Engineer: The binder covers a surface of helices, loops and short stretches of strand on transcription elongation factor GreAB from Betaproteobacteria.

Target: MNTTLSNTERMLTEIDYFRLSKLDKLSYPIELEDGLDAAEVVDSAEIPDDVVTMNSLFVIADDTTGHRTQLRLCYPGNAAPAQGNISVLSPAGASMLGLRCGAIASWRSLQGEVRFARIVELLFQPEAAGDYSL

Starting nanobody: QVQLQESGGGLVQPGGSLRLSCAASGTTYMYDGAGWYRQAPGKERELVASIFTGDRTKYAESVEGRFTISRDNVKNTLYLQMNSLKPEDTAMYYCRDIVTDSWGQGTQVTVSS

This is the structural model for those sequences.
């Protein structure tokens, strides 16, 4: 039985899932391990346009302050955190992969505290733009 | 921007120990995920130890029990304690900030009788 309201459901394209599965598993934060284990894998053409996929541009809101931040989820070689380009291998980036708008991401900070952010809006999703090669 | 510099490599006999250090410059950077990789001549580079937030560590099977990864977030330094070294551990060792994909230049470890 699958419940959409009782857990953090994740949806990944098969391309993203395949590419991530090729990375050394020793390089995965726990957030990525859990996300990949729980993910529903779908064809790139079938992924809803409000799901955070690799190279998506999206807005999060800090659950405490309401402060909004624009982020792009990327592979590590393109990471530039100061510019909002966060690596999927970071705890924060890993926690957001595959979530839909409205979902809450959670991750452990360096200091060990659990942080939360809501996915507010997708500004760009490669799949929705017909780009499956990113 | 993080610059990484490894040190502590050298020549050691089988059964010996070495401690590698990786100093990060770019003083505001803290490791959310980092690792030590090694590459022996003619072989692919492999991740041997990683550390993440909450001090969660992982090890390749070939080094588990013998190697210990750690970090000092105040000094912005990553360490690899290598005990019970074997000739098979001979390699160039690299530190990596896994999150930003930043690499050091490497330090050579040679285990030879």
């Amino acid at each position: 039985m699958n419940t959409t309201l009782s857990n953090t459901e994740r949806m990944l394209t098969e391309i993203d899932y395949f590419r991530l599965s090729k990375l050394d598993k020793l390089s995965y934060p726990i957030e990525l391990e859990d996300g990949l284990d729980a993910a529903e894998v779908v064809d790139s053409a079938e992924i809803p346009d409000d799901v955070v996929t690799m190279n998506s541009l999206f807005v999060i809101a800090d659950d405490t302050t309401g402060h909004r931040t624009q982020l792009r989820l990327c592979y590590p070689g393109n990471a530039a955190p100061a510019q909002g380009n966060i690596s999927v291998l970071s705890p924060a980036g890993a926690s957001m992969l595959g979530l839909r708008c409205g979902a809450i991401a959670s991750w452990r900070s360096l200091q060990g505290e659990v942080r939360f952010a809501r996915i507010v809006e997708l500004l760009f999703q490669p799949e929705a733009a017909g780009d499956y090669s990113l | 921007q993080v610059q990484l510099q490894e040190s502590g490599g050298g020549l050691v006999q089988p059964g010996g120990s070495l401690r590698l250090s990786c100093a990060a410059s770019g003083t505001t950077y803290m490791y959310d995920g980092a690792g030590w990789y090694r590459q022996a001549p003619g072989k692919e580079r492999e991740l041997v130890a990683s550390i993440f937030t909450g001090d969660r560590t992982k090890y390749a099977e070939s080094v588990e029990g013998r190697f210990t990864i750690s970090r000092d977030n105040v000094k912005n330094t990553l360490y690899l304690q290598m005990n019970s070294l074997k000739p098979e551990d001979t390699a160039m060792y690299y530190c990596r900030d896994i999150v930003t994909d930043s690499w050091g230049q490497g330090t050579q470890v040679t285990v030879s009788s």

Analyst: Structures and binding effects here are all computed, with nothing measured. Numbering is sequential along each chain, not an antibody scheme. Substituted residues are the binder's, and the residues they touch are the target's.

Engineer: The first variant has tryptophan in place of Asp32, alanine in place of Ser50, isoleucine in place of Lys58 and leucine in place of Thr100. Asp32 touches Pro91 and Thr100 touches Pro81. Ser50 and Lys58 hydrogen-bond to target backbone, and Lys58 pairs with Glu33. Tighter or looser?

Analyst: Far looser, by prediction, with no reliable placement. Isoleucine cannot make lysine's polar bonds, but any of the substitutions could be responsible.

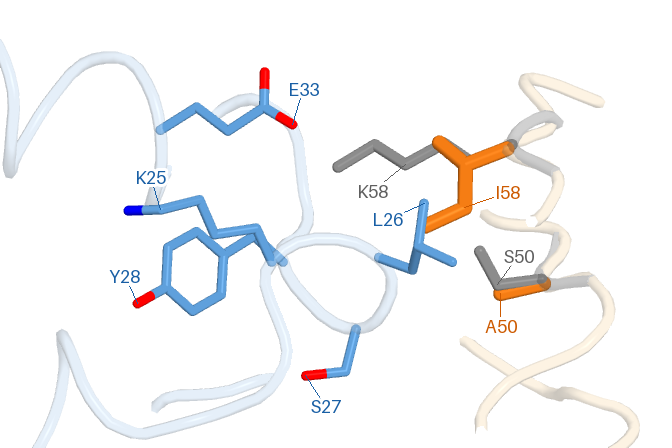
Isoleucine 58 and alanine 50 overlaid on the earlier pose near Lys25, Leu26 and Glu33, with old side chains gray, new ones orange and target residues blue. Dashes in these pictures mark polar contacts in a single prediction; only those that persist from model to model count as bonds in the text.

Engineer: Take leucine in place of Tyr31, arginine in place of Ile98 and methionine in place of Asp101. Tyr31 grazes Leu110, Ile98 meets Ser27 and Leu89, and Asp101 meets Pro76 and Gly77. What happens to recognition?

Analyst: Predicted recognition suffers badly, and the pose is uncertain. A charge beside greasy Leu89 is one possible cause.

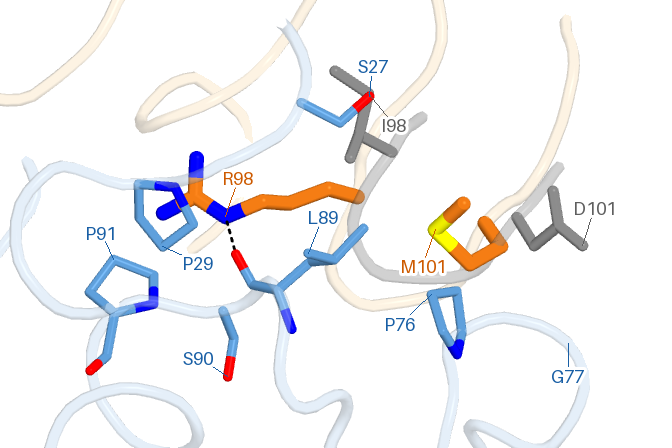
Arginine 98 and methionine 101 with the target's Ser27, Pro76, Gly77 and Leu89.

Engineer: Next come alanine in place of Asp32, isoleucine in place of Thr53 and glutamine in place of Lys58. Thr53, in CDR2, bonds to Arg108's backbone and touches Ser109 and Leu110. Is this worse than the running best?

Analyst: Yes, far worse in the model, without a dependable pose. Position 58 again loses its charge, though not in isolation.

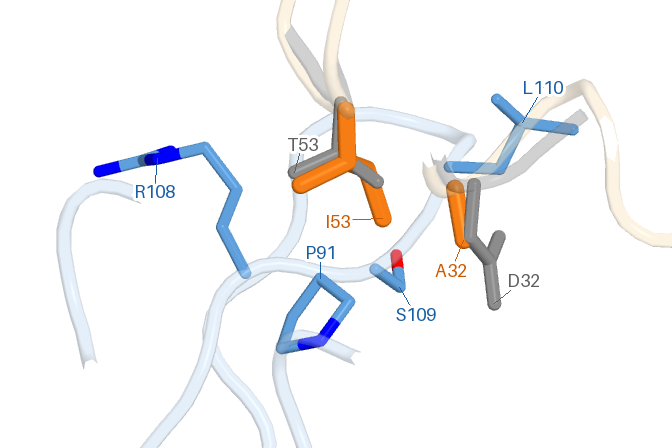
Isoleucine 53 and alanine 32 overlaid on the earlier pose near Pro91, Arg108 and Leu110.

Engineer: Rank phenylalanine in place of Tyr31, aspartate in place of Ser50 and phenylalanine in place of Arg56 against the running best. Ser50 bonds to Leu26's backbone, while Arg56 lies against Ile30 and pairs with Glu33.

Analyst: The running best is predicted to bind much more strongly. The variant finds no settled position, perhaps because it trades a salt bridge for an acid beside Leu26.

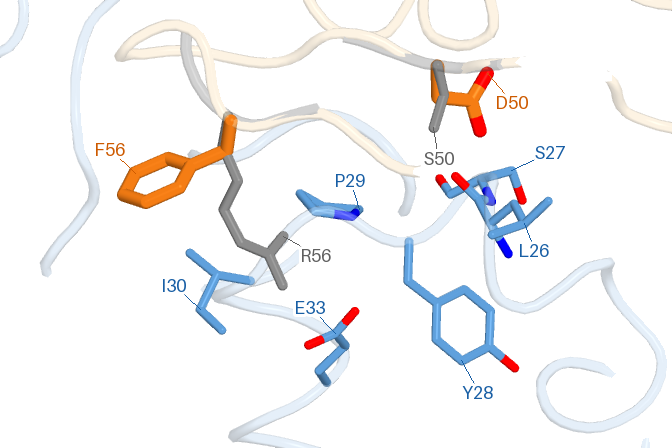
Phenylalanine 56 and aspartate 50 overlaid on the earlier pose near Leu26, Ile30 and Glu33.

Engineer: Do leucine in place of Phe52, valine in place of Thr53 and leucine in place of Ile98 help? Phe52 covers Ser27, Tyr28 and Pro29.

Analyst: No, modelled binding is far worse. The changes look mild, and without a trustworthy pose the cause stays unclear.

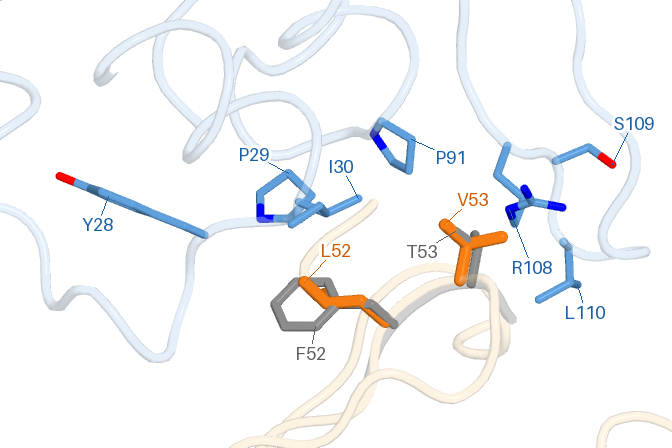
Valine 53 and leucine 52 overlaid on the earlier pose near Tyr28, Pro29, Arg108 and Leu110.

Engineer: Now tryptophan in place of Met30, glutamate in place of Asp32, valine in place of Ser50 and glutamine in place of Phe52. Of these, only Met30 lacks a regular target partner. Is recognition compromised?

Analyst: No, predicted recognition improves, making this the running best. Gln52 hydrogen-bonds to the backbone of Ser27 and Tyr28, Val50 rests against Leu26, Glu32 keeps Pro91, and Trp30 makes no lasting contact. Lys58 gains a bond to Leu26's backbone, while Thr53 loses its hold on Arg108 through Leu110. Exposed backbone may suit an amide better than a ring, but the credit cannot be divided.

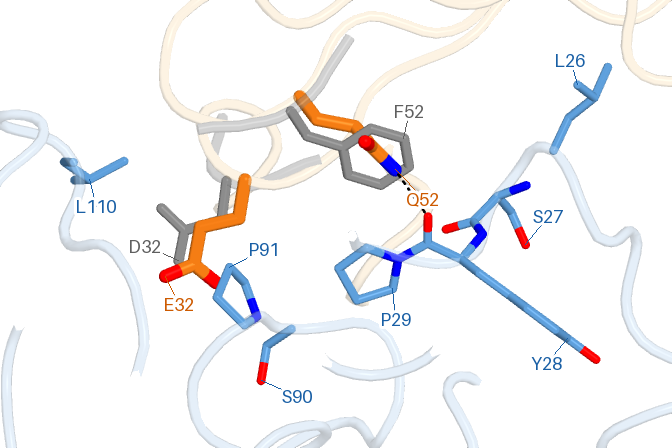
Glutamine 52 and glutamate 32 with the target's Ser27, Tyr28 and Pro91.

Engineer: On that design, Thr53 only brushes Pro91, Arg108, Ser109 and Leu110. Tighter or looser with valine in place of Thr53 alone?

Analyst: Tighter, by prediction, and it is carried forward. Val53 settles against Arg108 and Leu110. With threonine's hydrogen bond already gone, a methyl probably suits the spot better than a hydroxyl. The same substitution fared poorly in different company.

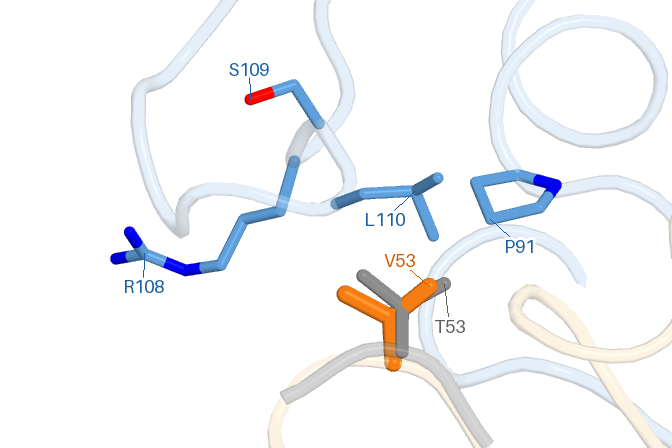
Valine 53 with the target's Pro91, Arg108, Ser109 and Leu110.

Engineer: How is recognition affected by isoleucine in place of Val50, glycine in place of Ile98 and asparagine in place of Asp101? The old residues touch Leu26, Ser27 with Leu89, and Pro76 with Gly77, respectively.

Analyst: It suffers greatly in the model, which cannot place the binder with assurance. Glycine removes a hydrophobic side chain and may loosen CDR3, though the others could contribute.

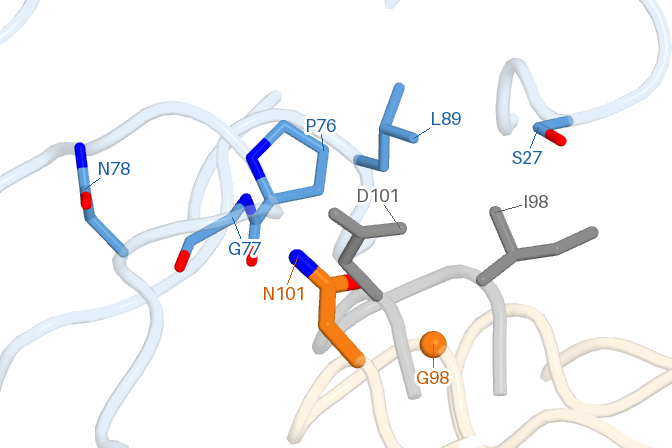
Asparagine 101 and glycine 98 with the target's Ser27, Pro76, Gly77 and Leu89.

Engineer: Is glutamate in place of Val53, which sits against Arg108 and Leu110, worse than the running best?

Analyst: Yes, predicted binding is far worse. Glu53 forms no salt bridge with Arg108. It touches Pro91 and lies near the target's Glu31, so repulsion is a likely cause. The binder's Thr100 also loses Ala79.

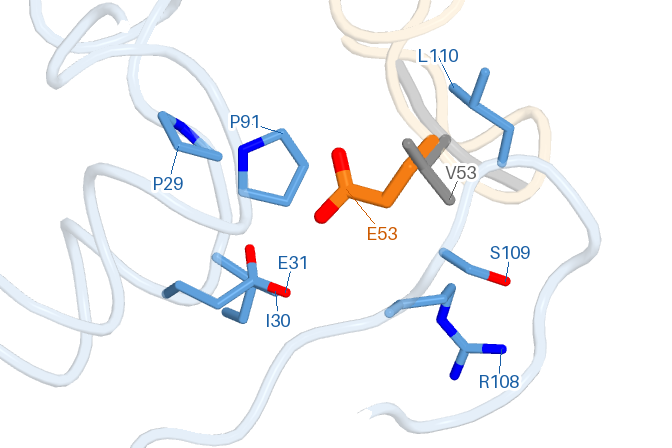
Glutamate 53 with the target's Glu31, Pro91, Arg108 and Leu110.

Engineer: Rank leucine in place of Tyr31, alone, against the running best. This CDR1 tyrosine now leans on Leu110.

Analyst: They look equivalent in the model, so tyrosine stays. Leucine also reaches Leu110, suggesting that nonpolar contact suffices without the ring or hydroxyl.

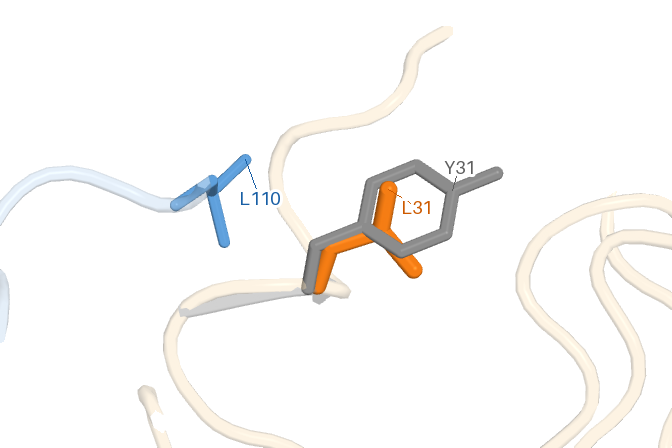
Leucine 31 with the target's Leu110.

Engineer: Does tyrosine in place of Arg56, the partner of Ile30 and Glu33, improve binding?

Analyst: No, computed binding drops sharply. Tyr56 holds neither partner, and a new hydrogen bond from the binder's Tyr37 to the target's Asp24 does not compensate. Arginine's reach and positive charge probably both matter here.

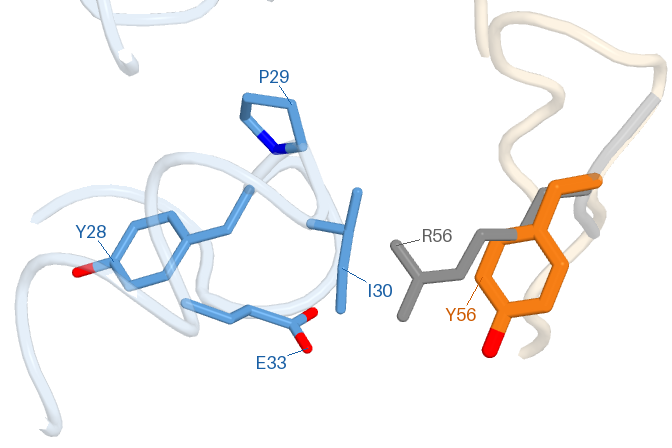
Tyrosine 56 with the target's Tyr28, Pro29, Ile30 and Glu33.

Engineer: Consider histidine in place of Tyr29, methionine in place of Ala34 and asparagine in place of Thr100. Tyr29 touches Pro81, Ala34 has no consistent partner, and Thr100 touches Ala79 and Pro81. Do they compromise recognition?

Analyst: No, it is predicted to improve, and all are carried forward. Asn100 keeps only Ala79, while His29 and Met34 have no persistent target contact. Val99 gains Leu89, but Val53 loses Leu110 and Ile98 slips from Ser27. These contacts don't explain the gain.

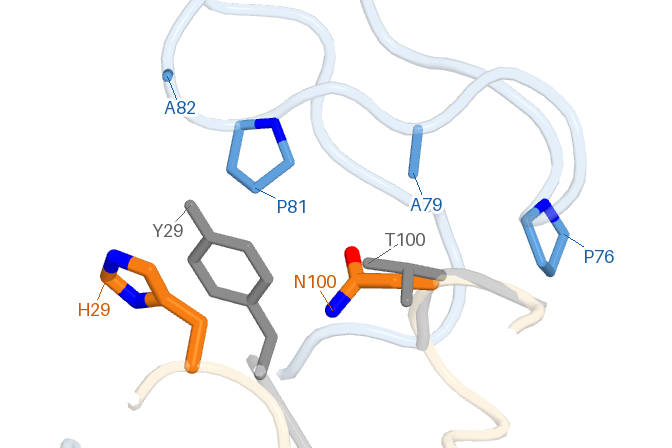
Asparagine 100 and histidine 29 with the target's Pro76, Ala79, Pro81 and Ala82.

Engineer: Glu32 lies against Pro91. Tighter or looser with tyrosine in place of Glu32?

Analyst: Looser, the model predicts. Tyr32 keeps Pro91 and adds Leu110, so extra contact is no guarantee of improvement. Bulk or the lost charge might matter, but the contacts give no clear reason.

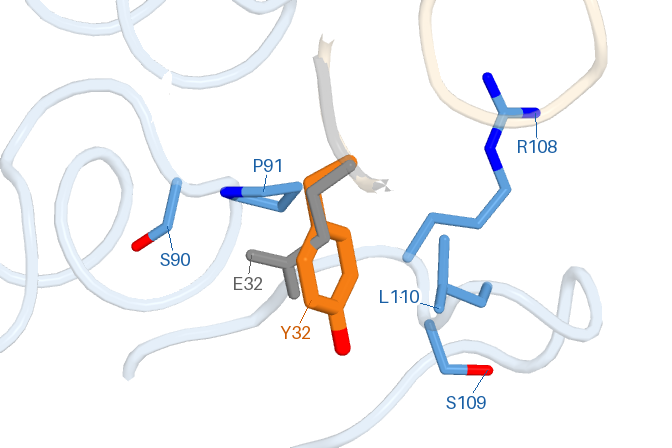
Tyrosine 32 with the target's Pro91, Arg108 and Leu110.

Engineer: Val99, in CDR3, hydrogen-bonds through its backbone to Ser87 and nestles against Leu89 and Ser90. What does leucine in place of Val99 do to recognition?

Analyst: Predicted recognition suffers severely. Leu99 touches the same residues but loses the hydrogen bond. Val53 also loses Arg108, Asn100 loses Ala79, and Asp101 loses Pro76. The longer side chain probably pushes the loop out of position.

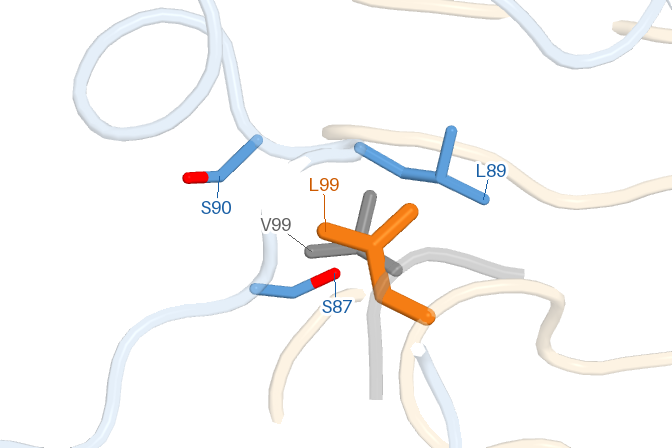
Leucine 99 with the target's Ser87, Leu89 and Ser90.

Engineer: Take aspartate in place of Arg56, valine in place of Ile98 and histidine in place of Asn100. Arg56 holds Ile30 and Glu33, Ile98 skims Ser27, Pro76 and Leu89, and Asn100 touches Ala79. Is this variant worse?

Analyst: Yes, far worse by prediction. Asp56 pairs with Arg108 instead, Val98 meets Ser27, His100 adds Pro81, and Val53 regains Leu110. But the binder's Leu47 loses Ser27, and Lys58 loses its bond to Leu26. Abandoning Glu33 is a plausible cause, consistent with the tyrosine result at position 56.

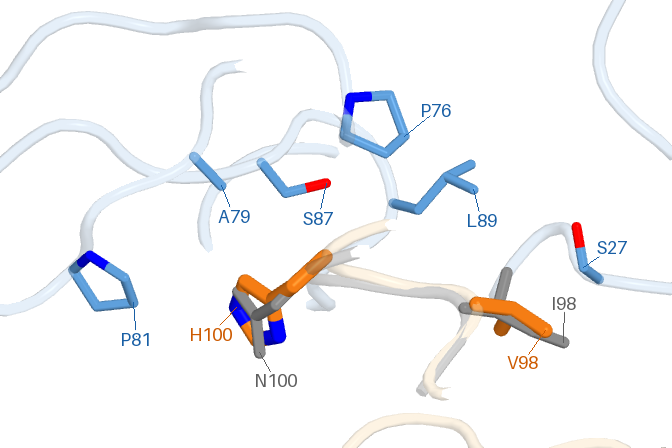
Histidine 100 and valine 98 with the target's Ser27, Ala79, Pro81 and Leu89.

Engineer: Rank glycine in place of Gln52, proline in place of Val53 and threonine in place of Asn100 against the running best. Gln52 bonds to Tyr28's backbone, Val53 touches Arg108, and Asn100 touches Ala79.

Analyst: The running best appears much stronger in the model, and the variant has no convincing pose. Glycine cannot supply glutamine's side-chain bond, and an adjacent proline may reshape CDR2.

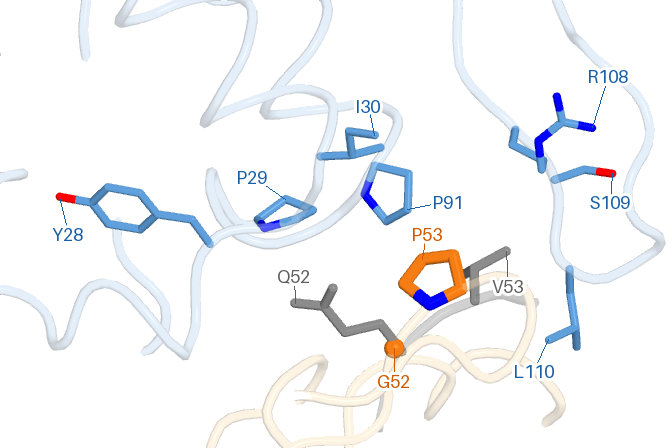
Proline 53 and glycine 52 overlaid on the earlier pose near Tyr28, Pro29 and Arg108.

Engineer: Which design is best overall?

Analyst: The one carrying His29, Trp30, Glu32, Met34, Val50, Gln52, Val53 and Asn100. It is predicted to bind far better than the start, with a confidently modelled interface.

Its sequence: QVQLQESGGGLVQPGGSLRLSCAASGTTHWYEGMGWYRQAPGKERELVAVIQVGDRTKYAESVEGRFTISRDNVKNTLYLQMNSLKPEDTAMYYCRDIVNDSWGQGTQVTVSS

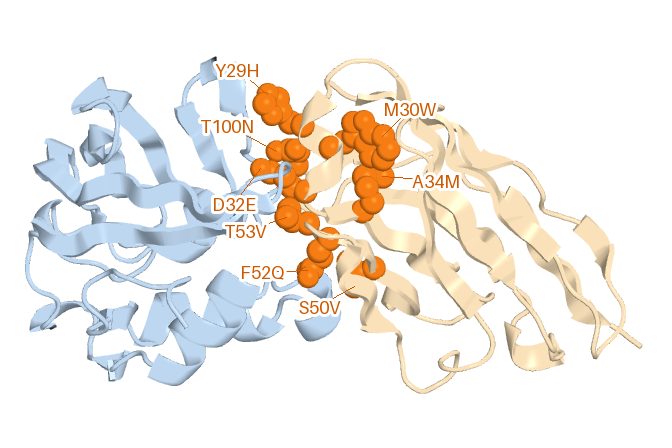
The whole final complex, target pale blue and binder pale orange, with side chains that differ from the start as orange spheres.

Engineer: What does this target want from a binder?

Analyst: The predictions favor positive side chains at binder positions 56 and 58, both paired with the target's Glu33. Lys58 and Gln52 also bond to exposed backbone around Leu26 and Tyr28, while Val50 and framework Leu47 cover Leu26. Support for Arg56 is direct, whereas positions 50, 52 and 58 change only in combinations.

Compact valines are favored at 53, against Arg108, and at 99, where the backbone bonds to Ser87. Asn100 and Asp101 meet the target loop from Pro76 to Ala79, Glu32 meets Pro91, and position 31 accepts tyrosine or leucine against Leu110. The predictions argue against an acid at 53, tyrosine at 32, a longer side chain at 99, and giving up Arg56.